# Substitutions in a nanobody designed against a GFA family protein

The target was a GFA family protein from Sphingomonadales.

Target sequence: MTIARHAHCRCGQLTATCFGAPVRVSACHCRACQRRTGGPFSAQARFPIDKVTIAGAFRVWERVAESGRHAWYRWCGECGGTIAYTNEGLDGLIAIPIGAFADDANDVELHP

Starting nanobody (numbered sequentially, like the target): EVQLVESGGGVVQPGGSLRLSCAASGSISGIITKAWYRQAPGKQRELVALIPRSGDTYSADSVKGRFTISRVNAKDTVYLQMNSLRPEDTALYYCYMQRYLYTSFEQYWGQGTLVTVSS

The two are predicted to dock like this:
């Protein structure tokens, strides 16, 4: 039986349903992540893309890091919440902000 | 472009069964998930069941043990077998497919097929 974890944006219309354990949970303290999240670090769980189902309307913001690698952030145009992002060089993986799981019963297990 | 057409909805008594079908047409390259969602009047759309490319299925707790999603890979068809139906299962049921290609996630939705469970 595969555990399902449910992430959603603030207003709830944009969701990500994630199956199984994340392959990586990480925190990033770089200034770009600080500006993006408004906190002292970003925290995210990465899953295989084929274990994540996104439903709802999102906009995409493409970022180019200093390394030249691209990242694509999917976010809710209604409330501003980021639901997921993918990164060049991490093919096959999708990152879910840990805070998007705040209402999920198992979200404490994902904290870095 | 992917077009999805559902069928199999209808009126059924509590305890009855229905089988929903969804046929996909168009370019199916990059489809990574097939699923059924439902929306009851006045409620947000909710996931009912899904089957990712790997074949491991998931069903929402509210339907677990009663609804089964399945697929026929050669025909780009997905099914929802609904058993032991209850009045609270009354909703518009949507077929859903998610594509991932070239860093893009795309969502395809059918028009919905109505299921009504009432005596």
């Amino acid at each position: 039986m595969t555990i399902a974890r449910h992430a959603h944006c603030r207003c709830g219309q944009l969701t990500a349903t994630c199956f199984g354990a994340p392959v990586r949970v990480s925190a990033c303290h770089c200034r770009a992540c600080q500006r993006r999240t408004g906190g002292p670090f970003s925290a995210q769980a990465r899953f295989p893309i084929d274990k994540v189902t996104i439903a709802g309307a999102f906009r995409v913001w493409e970022r180019v890091a200093e390394s030249g690698r691209h990242a694509w952030y999917r976010w809710c145009g209604e409330c501003g919440g980021t639901i997921a992002y993918t990164n060049e060089g991490l093919d096959g993986l999708i990152a879910i902000p840990i805070g998007a799981f705040a209402d999920d019963a198992n979200d404490v297990e994902l904290h870095p | 472009e992917v077009q999805l057409v559902e069928s199999g909805g209808g009126v059924v008594q509590p305890g009855g069964s229905l089988r929903l079908s969804c046929a996909a047409s168009g370019s199916i390259s990059g489809i990574i998930t097939k699923a059924w969602y439902r929306q009851a009047p006045g409620k947000q759309r909710e996931l009912v069941a899904l089957i990712p490319r790997s074949g491991d299925t998931y069903s929402a707790d509210s339907v677990k043990g009663r609804f089964t999603i399945s697929r026929v890979n050669a025909k780009d068809t997905v099914y929802l077998q609904m058993n032991s139906l209850r009045p609270e299962d009354t909703a518009l049921y949507y077929c859903y497919m998610q594509r991932y290609l070239y860093t893009s996630f795309e969502q395809y939705w059918g028009q919905g097929t109505l299921v009504t469970v009432s005596s």

All structures and binding effects described here were predicted by computation, and none was measured.

## Round 1: threonine 33 to glutamate, leucine 50 to isoleucine, glutamine 98 to tyrosine, threonine 103 to asparagine

For this variant, predicted binding strength shrank sharply, so the starting design remained the template, the best design so far. In that template, Thr33 (CDR1) lay against target Thr53, and Leu50 (CDR2) against target Phe19. In CDR3, Gln98 hydrogen-bonded to the target backbone at Val52 and Ile54, while Thr103 met target Trp72 and Arg74. The variant could not be placed reliably, and no single substitution could be blamed.

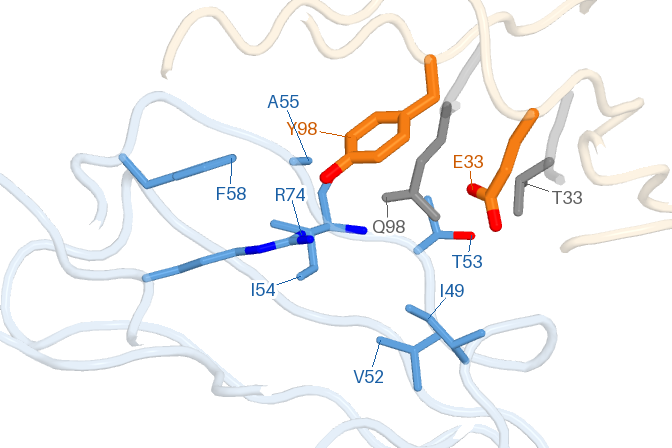
Glutamine 98 to tyrosine and threonine 33 to glutamate near target Val52, Thr53 and Ile54, with old side chains gray, new ones orange and target residues blue. The close-ups each come from a single predicted structure, whose polar contacts are dashed; the text goes by what most predictions agree on, which may be fewer bonds.

## Round 2: proline 52 to arginine, aspartate 56 to glycine, tyrosine 100 to tryptophan, glutamine 107 to phenylalanine

Within the binder, these changes greatly decreased modelled affinity and were discarded. Asp56 in CDR2 had formed a salt bridge with target Lys51. In CDR3, Tyr100 had rested on target Ile49, and Gln107 had hydrogen-bonded to the backbone of target Gly56. Glycine and phenylalanine lack the groups for those polar interactions, a possible cause, although no dependable complex emerged to examine.

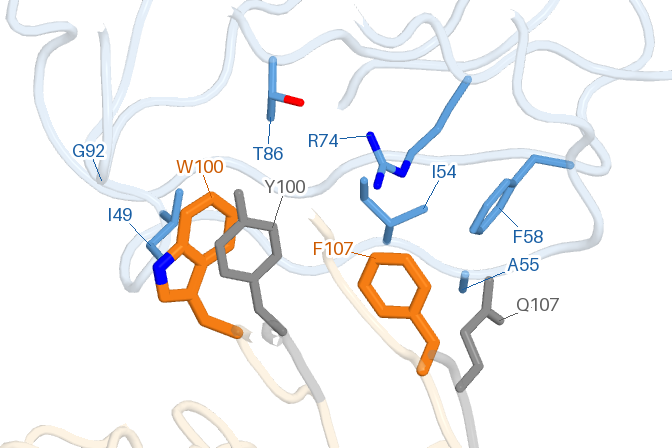
Glutamine 107 to phenylalanine and tyrosine 100 to tryptophan, with target Ile49, Ala55 and Phe58.

## Round 3: tyrosine 100 to leucine

Computed affinity following tyrosine 100 to leucine turned out far lower, and the template stayed. Leucine still touched target Ile49, but binder Tyr96 lost its packing with target Thr53, as did binder Gln107 with target Ala55. The local contact did not explain so large a drop; CDR3 may have settled differently in this sequence context.

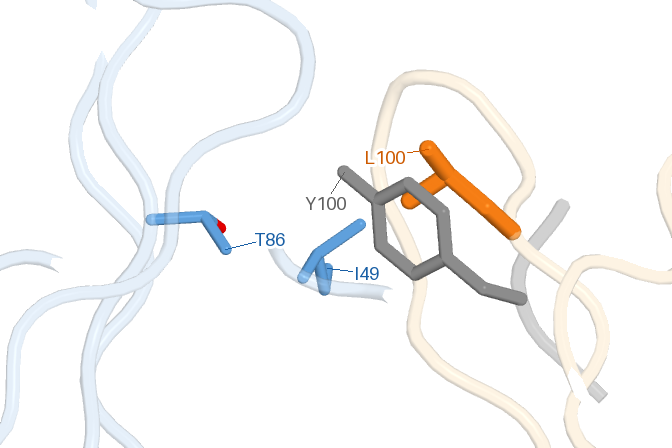
Tyrosine 100 to leucine, beside target Ile49 and Thr86.

## Round 4: aspartate 56 to glutamate, threonine 57 to isoleucine, tyrosine 100 to leucine, threonine 103 to isoleucine

For this combination, expected binding strength grew, and it became the template. Binder Glu56 kept the salt bridge to target Lys51 and added a hydrogen bond to target Thr2, while Ile57 made no lasting contact. Binder Ile103 retained the backbone hydrogen bond to target Arg74 and offered target Trp72 a wholly nonpolar side chain, plausibly a better partner for an indole ring.

Leu100, costly alone, was carried forward here, still against target Ile49. Its companions apparently offset the penalty, although this round did not show which mattered.

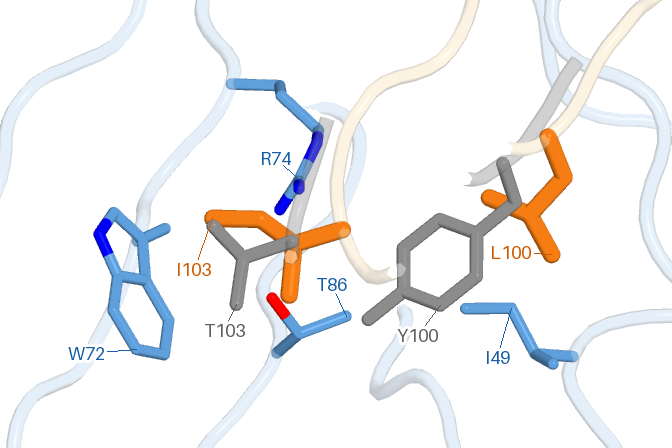
Threonine 103 to isoleucine and tyrosine 100 to leucine, with target Ile49, Trp72 and Arg74.

## Round 5: serine 54 to lysine, isoleucine 103 to leucine

These changes left the binder's predicted affinity about the same and were not adopted. Lys54 in CDR2, like serine, only grazed target Lys51. Binder Leu103 preserved the contacts with target Trp72 and Arg74 and reached Thr86. Elsewhere, binder Tyr102 gained a hydrogen bond to target Asp91 while binder Thr33 let go of target Thr53, so gains and losses may have cancelled.

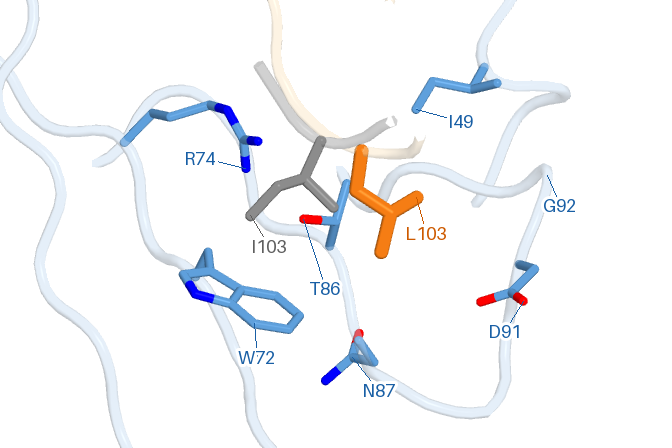
Isoleucine 103 to leucine, among target Trp72, Arg74 and Thr86.

## Round 6: leucine 50 to serine, glutamine 98 to glycine

Modelled affinity after this pair was much lower, with no trustworthy binding arrangement, and the template was retained. Binder Leu50 had spanned target Thr17, Phe19 and Thr53, and Gln98 had hydrogen-bonded to the target strand at Val52 and Ile54. Shortening both presumably removed nonpolar packing and a polar anchor together.

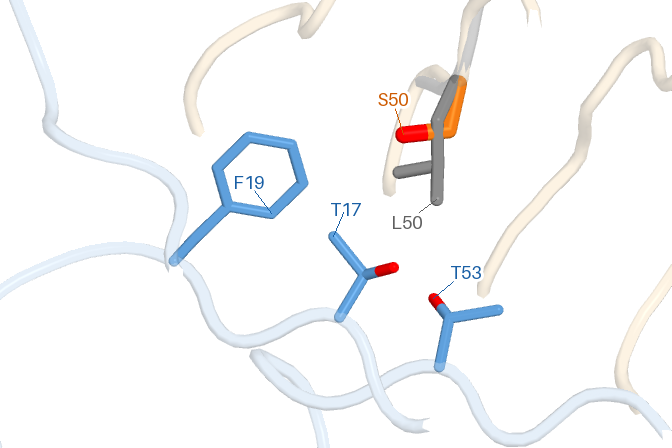
Leucine 50 to serine, overlaid on the template's pose near target Thr17, Phe19 and Thr53.

## Round 7: isoleucine 32 to alanine, proline 52 to serine, glutamate 56 to aspartate, isoleucine 103 to threonine

For this variant, computed binding strength shrank, and it was set aside. Ala32 in CDR1 no longer reached target Asp50. Binder Thr103 still met target Trp72 but lost the backbone hydrogen bond to Arg74. In CDR2, Ser52 stayed on target Phe19 and Asp56 kept the salt bridge to target Lys51. The contacts thus pointed tentatively toward positions 32 and 103.

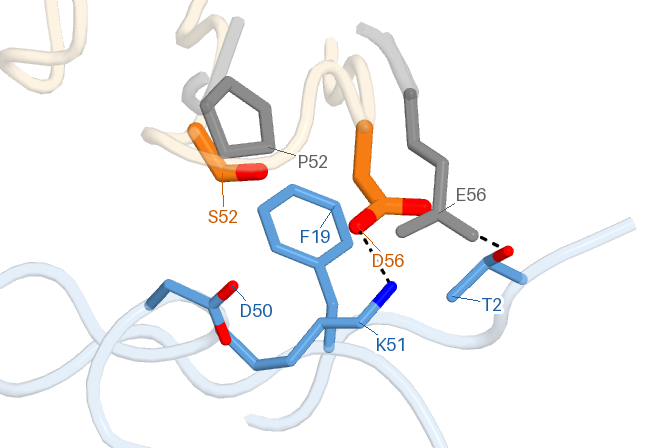
Glutamate 56 to aspartate and proline 52 to serine, with target Thr2, Phe19 and Lys51.

## Round 8: tyrosine 96 to serine

Within CDR3, changing tyrosine 96 to serine greatly decreased predicted affinity, so tyrosine stayed. It had lain against target Thr53 and hydrogen-bonded to the backbone of target Ile54. Serine also carries a hydroxyl, but probably could not span the same distance or replace the ring's surface. The variant had no reliable placement.

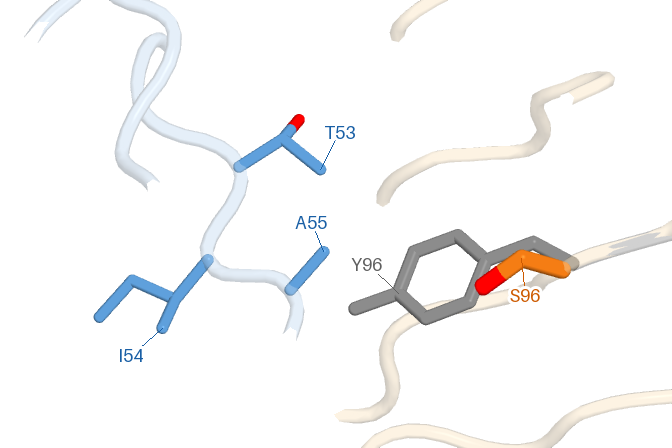
Tyrosine 96 to serine, superimposed on the template's pose beside target Thr53, Ile54 and Ala55.

## Round 9: leucine 100 to valine

Expected affinity following leucine 100 to valine turned out essentially unchanged, and the template kept leucine. Valine still met target Ile49, and binder Ile32 regained a contact with that residue. In this template, a shorter aliphatic side chain seemed sufficient for that nonpolar spot.

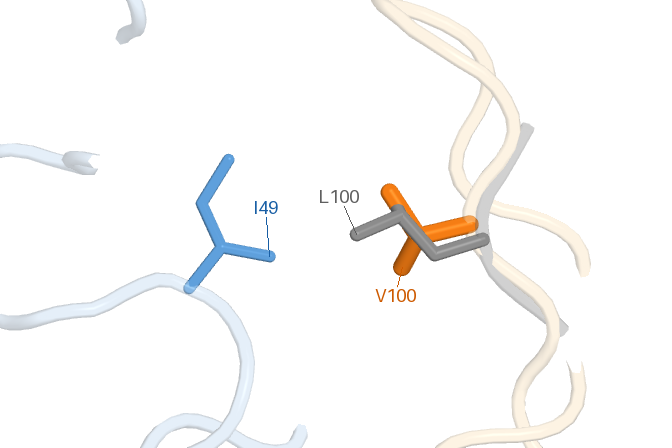
Leucine 100 to valine, next to target Ile49.

## Round 10: leucine 50 to lysine, phenylalanine 105 to tyrosine

For this double variant, modelled binding strength fell steeply, and neither substitution was kept. Phe105 in CDR3 had nestled among target Ile49, Ile54, Phe58, Arg74 and Ile94. Tyrosine would bring a hydroxyl into that largely hydrophobic patch, and Lys50 a charge beside target Phe19. Burying either group could be costly, but no credible complex was available to separate the two.

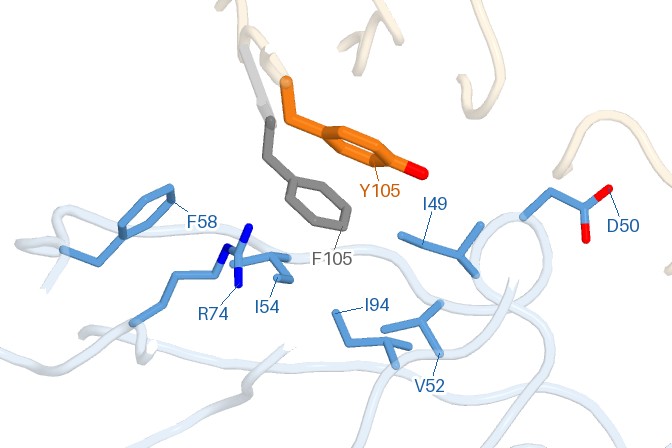
Phenylalanine 105 to tyrosine, laid over the template's pose among target Ile49, Ile54, Phe58 and Ile94.

## Round 11: tyrosine 96 to glycine

Changing tyrosine 96 to glycine severely reduced the binder's computed affinity and left its placement uncertain. The template stood. Glycine offered no side chain for target Thr53 or the Ile54 backbone. Together with round 8, this suggested that the position needed tyrosine's reach, its bulk or both.

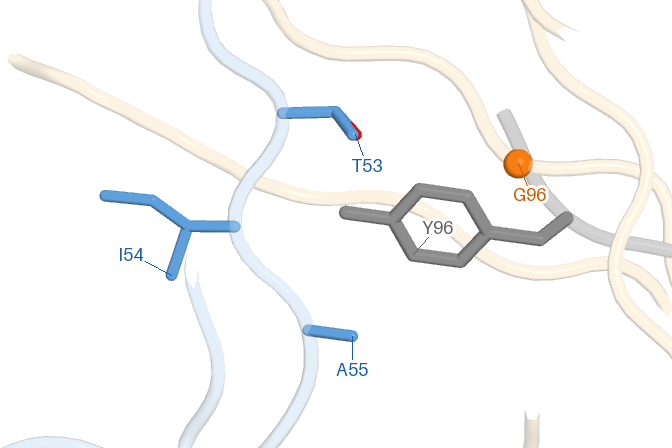
Tyrosine 96 to glycine, with target Thr53, Ile54 and Ala55.

## Round 12: glutamate 56 to aspartate

Predicted affinity following glutamate 56 to aspartate was about the same, and glutamate remained. Aspartate gave up the hydrogen bond to target Thr2, touched target Phe19 and preserved the salt bridge with target Lys51. Either acid apparently served, making position 56 an unlikely main source of the gain in round 4.

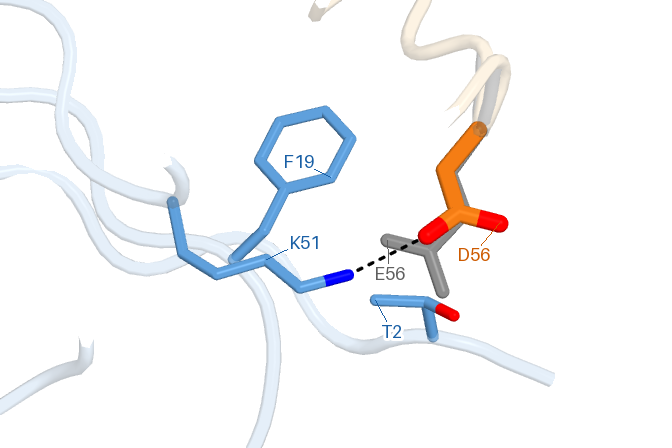
Glutamate 56 to aspartate, near target Thr2, Phe19 and Lys51.

## Round 13: leucine 50 to glycine, leucine 100 to proline, isoleucine 103 to tryptophan, phenylalanine 105 to arginine

For this variant, expected binding strength shrank drastically, and it was dropped. The binder shifted on the target. Its Gly50 and Arg105 made no persistent contact, and Pro100 only brushed target Ile49. Binder Trp103 met target Trp72 without the backbone bond to Arg74. Losing several hydrophobic contacts at once probably unseated the interface.

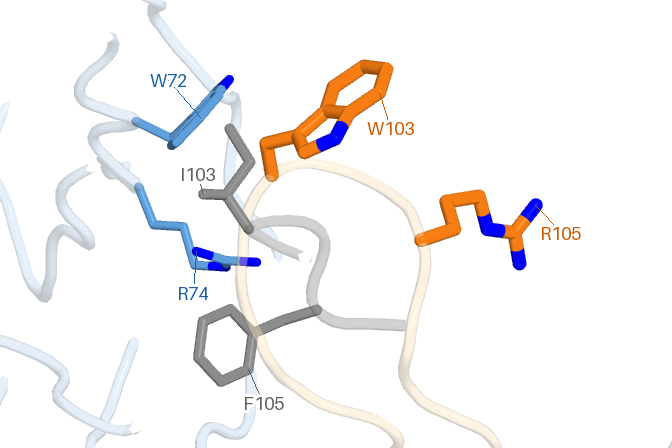
Phenylalanine 105 to arginine and isoleucine 103 to tryptophan near target Trp72 and Arg74, with the old binder overlaid on the new pose.

## Round 14: isoleucine 32 to asparagine, tyrosine 102 to glycine

Within the binder, these changes increased modelled affinity, and both entered the template. Ile32 in CDR1 had merely leaned on target Asp50, whereas asparagine, with its polar amide, hydrogen-bonded to that residue's backbone. Tyr102 in CDR3 had only skimmed target Trp72 and Asp91. Glycine may have let the loop settle, since binder Leu100 now reached target Asp50, and Ile103 reached target Ile49 and Thr86.

The gain came despite losing contacts that included binder Glu56's salt bridge, and neither substitution was tested alone.

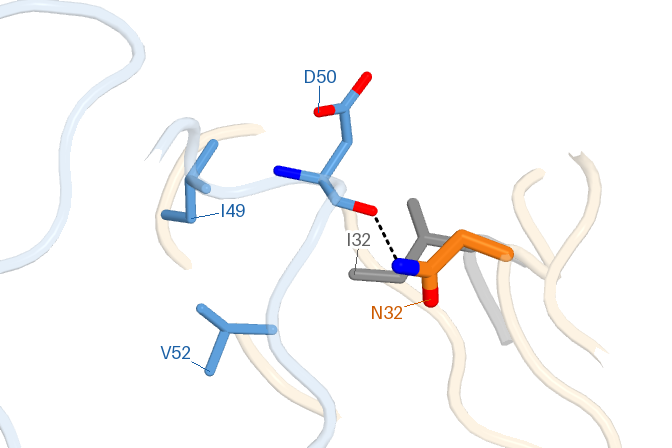
Isoleucine 32 to asparagine, beside target Ile49, Asp50 and Val52.

## Round 15: proline 52 to isoleucine

Computed affinity following proline 52 to isoleucine turned out higher, and this variant became the template. Isoleucine kept proline's contact with target Phe19 and extended to target Lys51. Nearby in CDR2, Ser54 gained a hydrogen bond to that lysine, and Glu56 came against target Phe19. Here the credit belonged to one substitution, whose larger aliphatic side chain probably fitted better between the aromatic ring and the lysine's hydrocarbon stem.

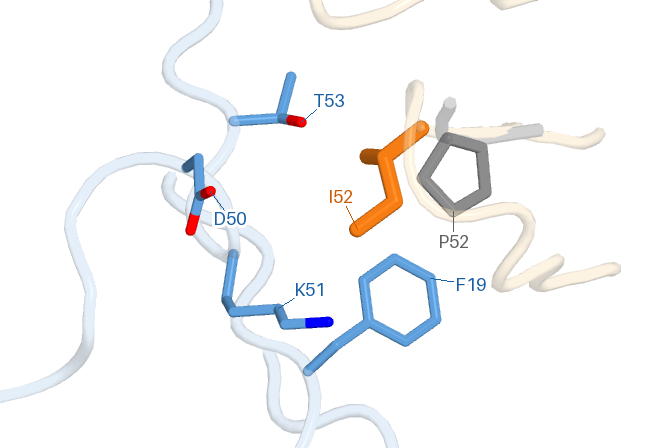
Proline 52 to isoleucine, with target Phe19 and Lys51.

## Round 16: isoleucine 52 to tryptophan, glutamine 98 to threonine, leucine 100 to isoleucine, glutamine 107 to methionine

For this combination, predicted binding strength dropped far below the template's, and it was rejected. Binder Trp52 added packing with target Thr17 and a hydrogen bond to the Lys51 backbone, while Ile100 kept leucine's contacts. However, Thr98 and Met107 lost the glutamines' hydrogen bonds to the target backbone at Ile54 and Gly56. Those losses may have outweighed anything the tryptophan supplied.

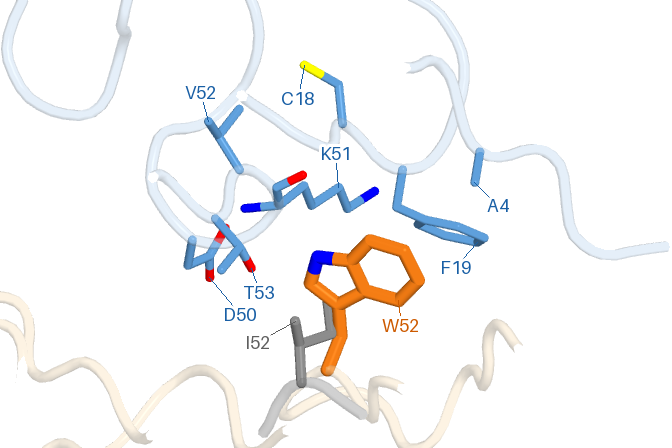
Isoleucine 52 to tryptophan, among target Phe19, Lys51 and Thr53.

## Round 17: threonine 33 to lysine, isoleucine 52 to serine, tyrosine 58 to asparagine, phenylalanine 105 to valine

These changes greatly decreased the binder's expected affinity and were not carried forward. Binder Thr33 had hydrogen-bonded to target Thr53, and Tyr58 in CDR2 had covered target Ala4, His6 and Phe19. Smaller residues at 52, 58 and 105 probably thinned the packing, and lysine may have crowded position 33. Without a convincing complex, these remained conjectures.

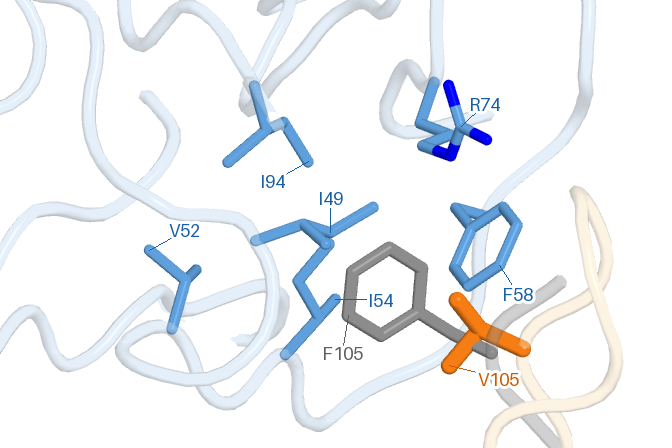
Phenylalanine 105 to valine, placed on the template's pose near target Ile49, Ile54 and Ile94.

## Round 18: threonine 33 to serine, phenylalanine 105 to isoleucine

Modelled affinity after this pair was roughly unchanged, so the template stayed. Binder Ser33 preserved both the hydrogen bond and the packing with target Thr53. Binder Ile105 kept target Ile49 and met Arg74 in place of Ile54 and Ile94. At least alongside Ser33, position 105 seemed to accept a sizeable hydrophobic residue without a ring.

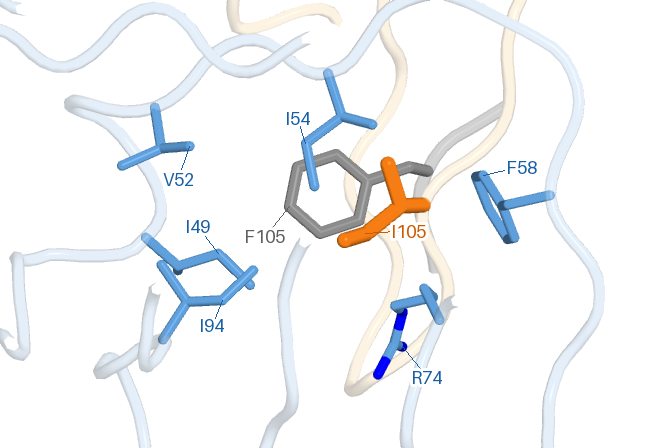
Phenylalanine 105 to isoleucine, with target Ile49, Ile54, Arg74 and Ile94.

## The resulting design

The best design was the round 15 variant, predicted to bind far better than the start, and its interface was modelled with confidence. It carried Asn32, Ile52, Glu56, Ile57, Leu100, Gly102 and Ile103.

Final sequence: EVQLVESGGGVVQPGGSLRLSCAASGSISGINTKAWYRQAPGKQRELVALIIRSGEIYSADSVKGRFTISRVNAKDTVYLQMNSLRPEDTALYYCYMQRLLGISFEQYWGQGTLVTVSS

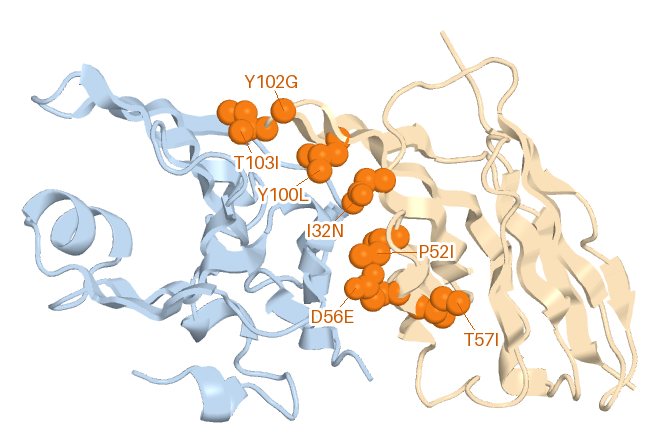
The whole final complex, with the target pale blue, the binder pale orange and side chains that differ from the start as orange spheres.

## What this target wanted from a binder

The predictions favored long hydrogen-bonding side chains along target residues 53 to 56. Binder Tyr96 and Gln98 reached the backbone of target Ile54, and Gln107 that of target Gly56. A small hydroxyl residue at binder position 33 suited target Thr53, while framework Tyr37 and Trp109 covered target Ala55. The evidence was clearest for Tyr96, which was substituted alone.

On either side, the predictions favored hydrophobic packing. Binder Leu50, Ile52 and Tyr58 surrounded target Phe19. Aliphatic residues at binder positions 100 and 103 met target Ile49 and Trp72, and phenylalanine or isoleucine at 105 also covered Ile49. Around these patches, either acid at 56 paired with target Lys51, and Asn32, introduced with Gly102, engaged the backbone of target Asp50.

The predictions argued against shortening Tyr96 and against introducing Leu100 without its round 4 companions. Less directly, because the substitutions came in groups, they disfavored replacing Gln98 or Gln107, making position 50 tiny or charged, and putting polar groups at 105.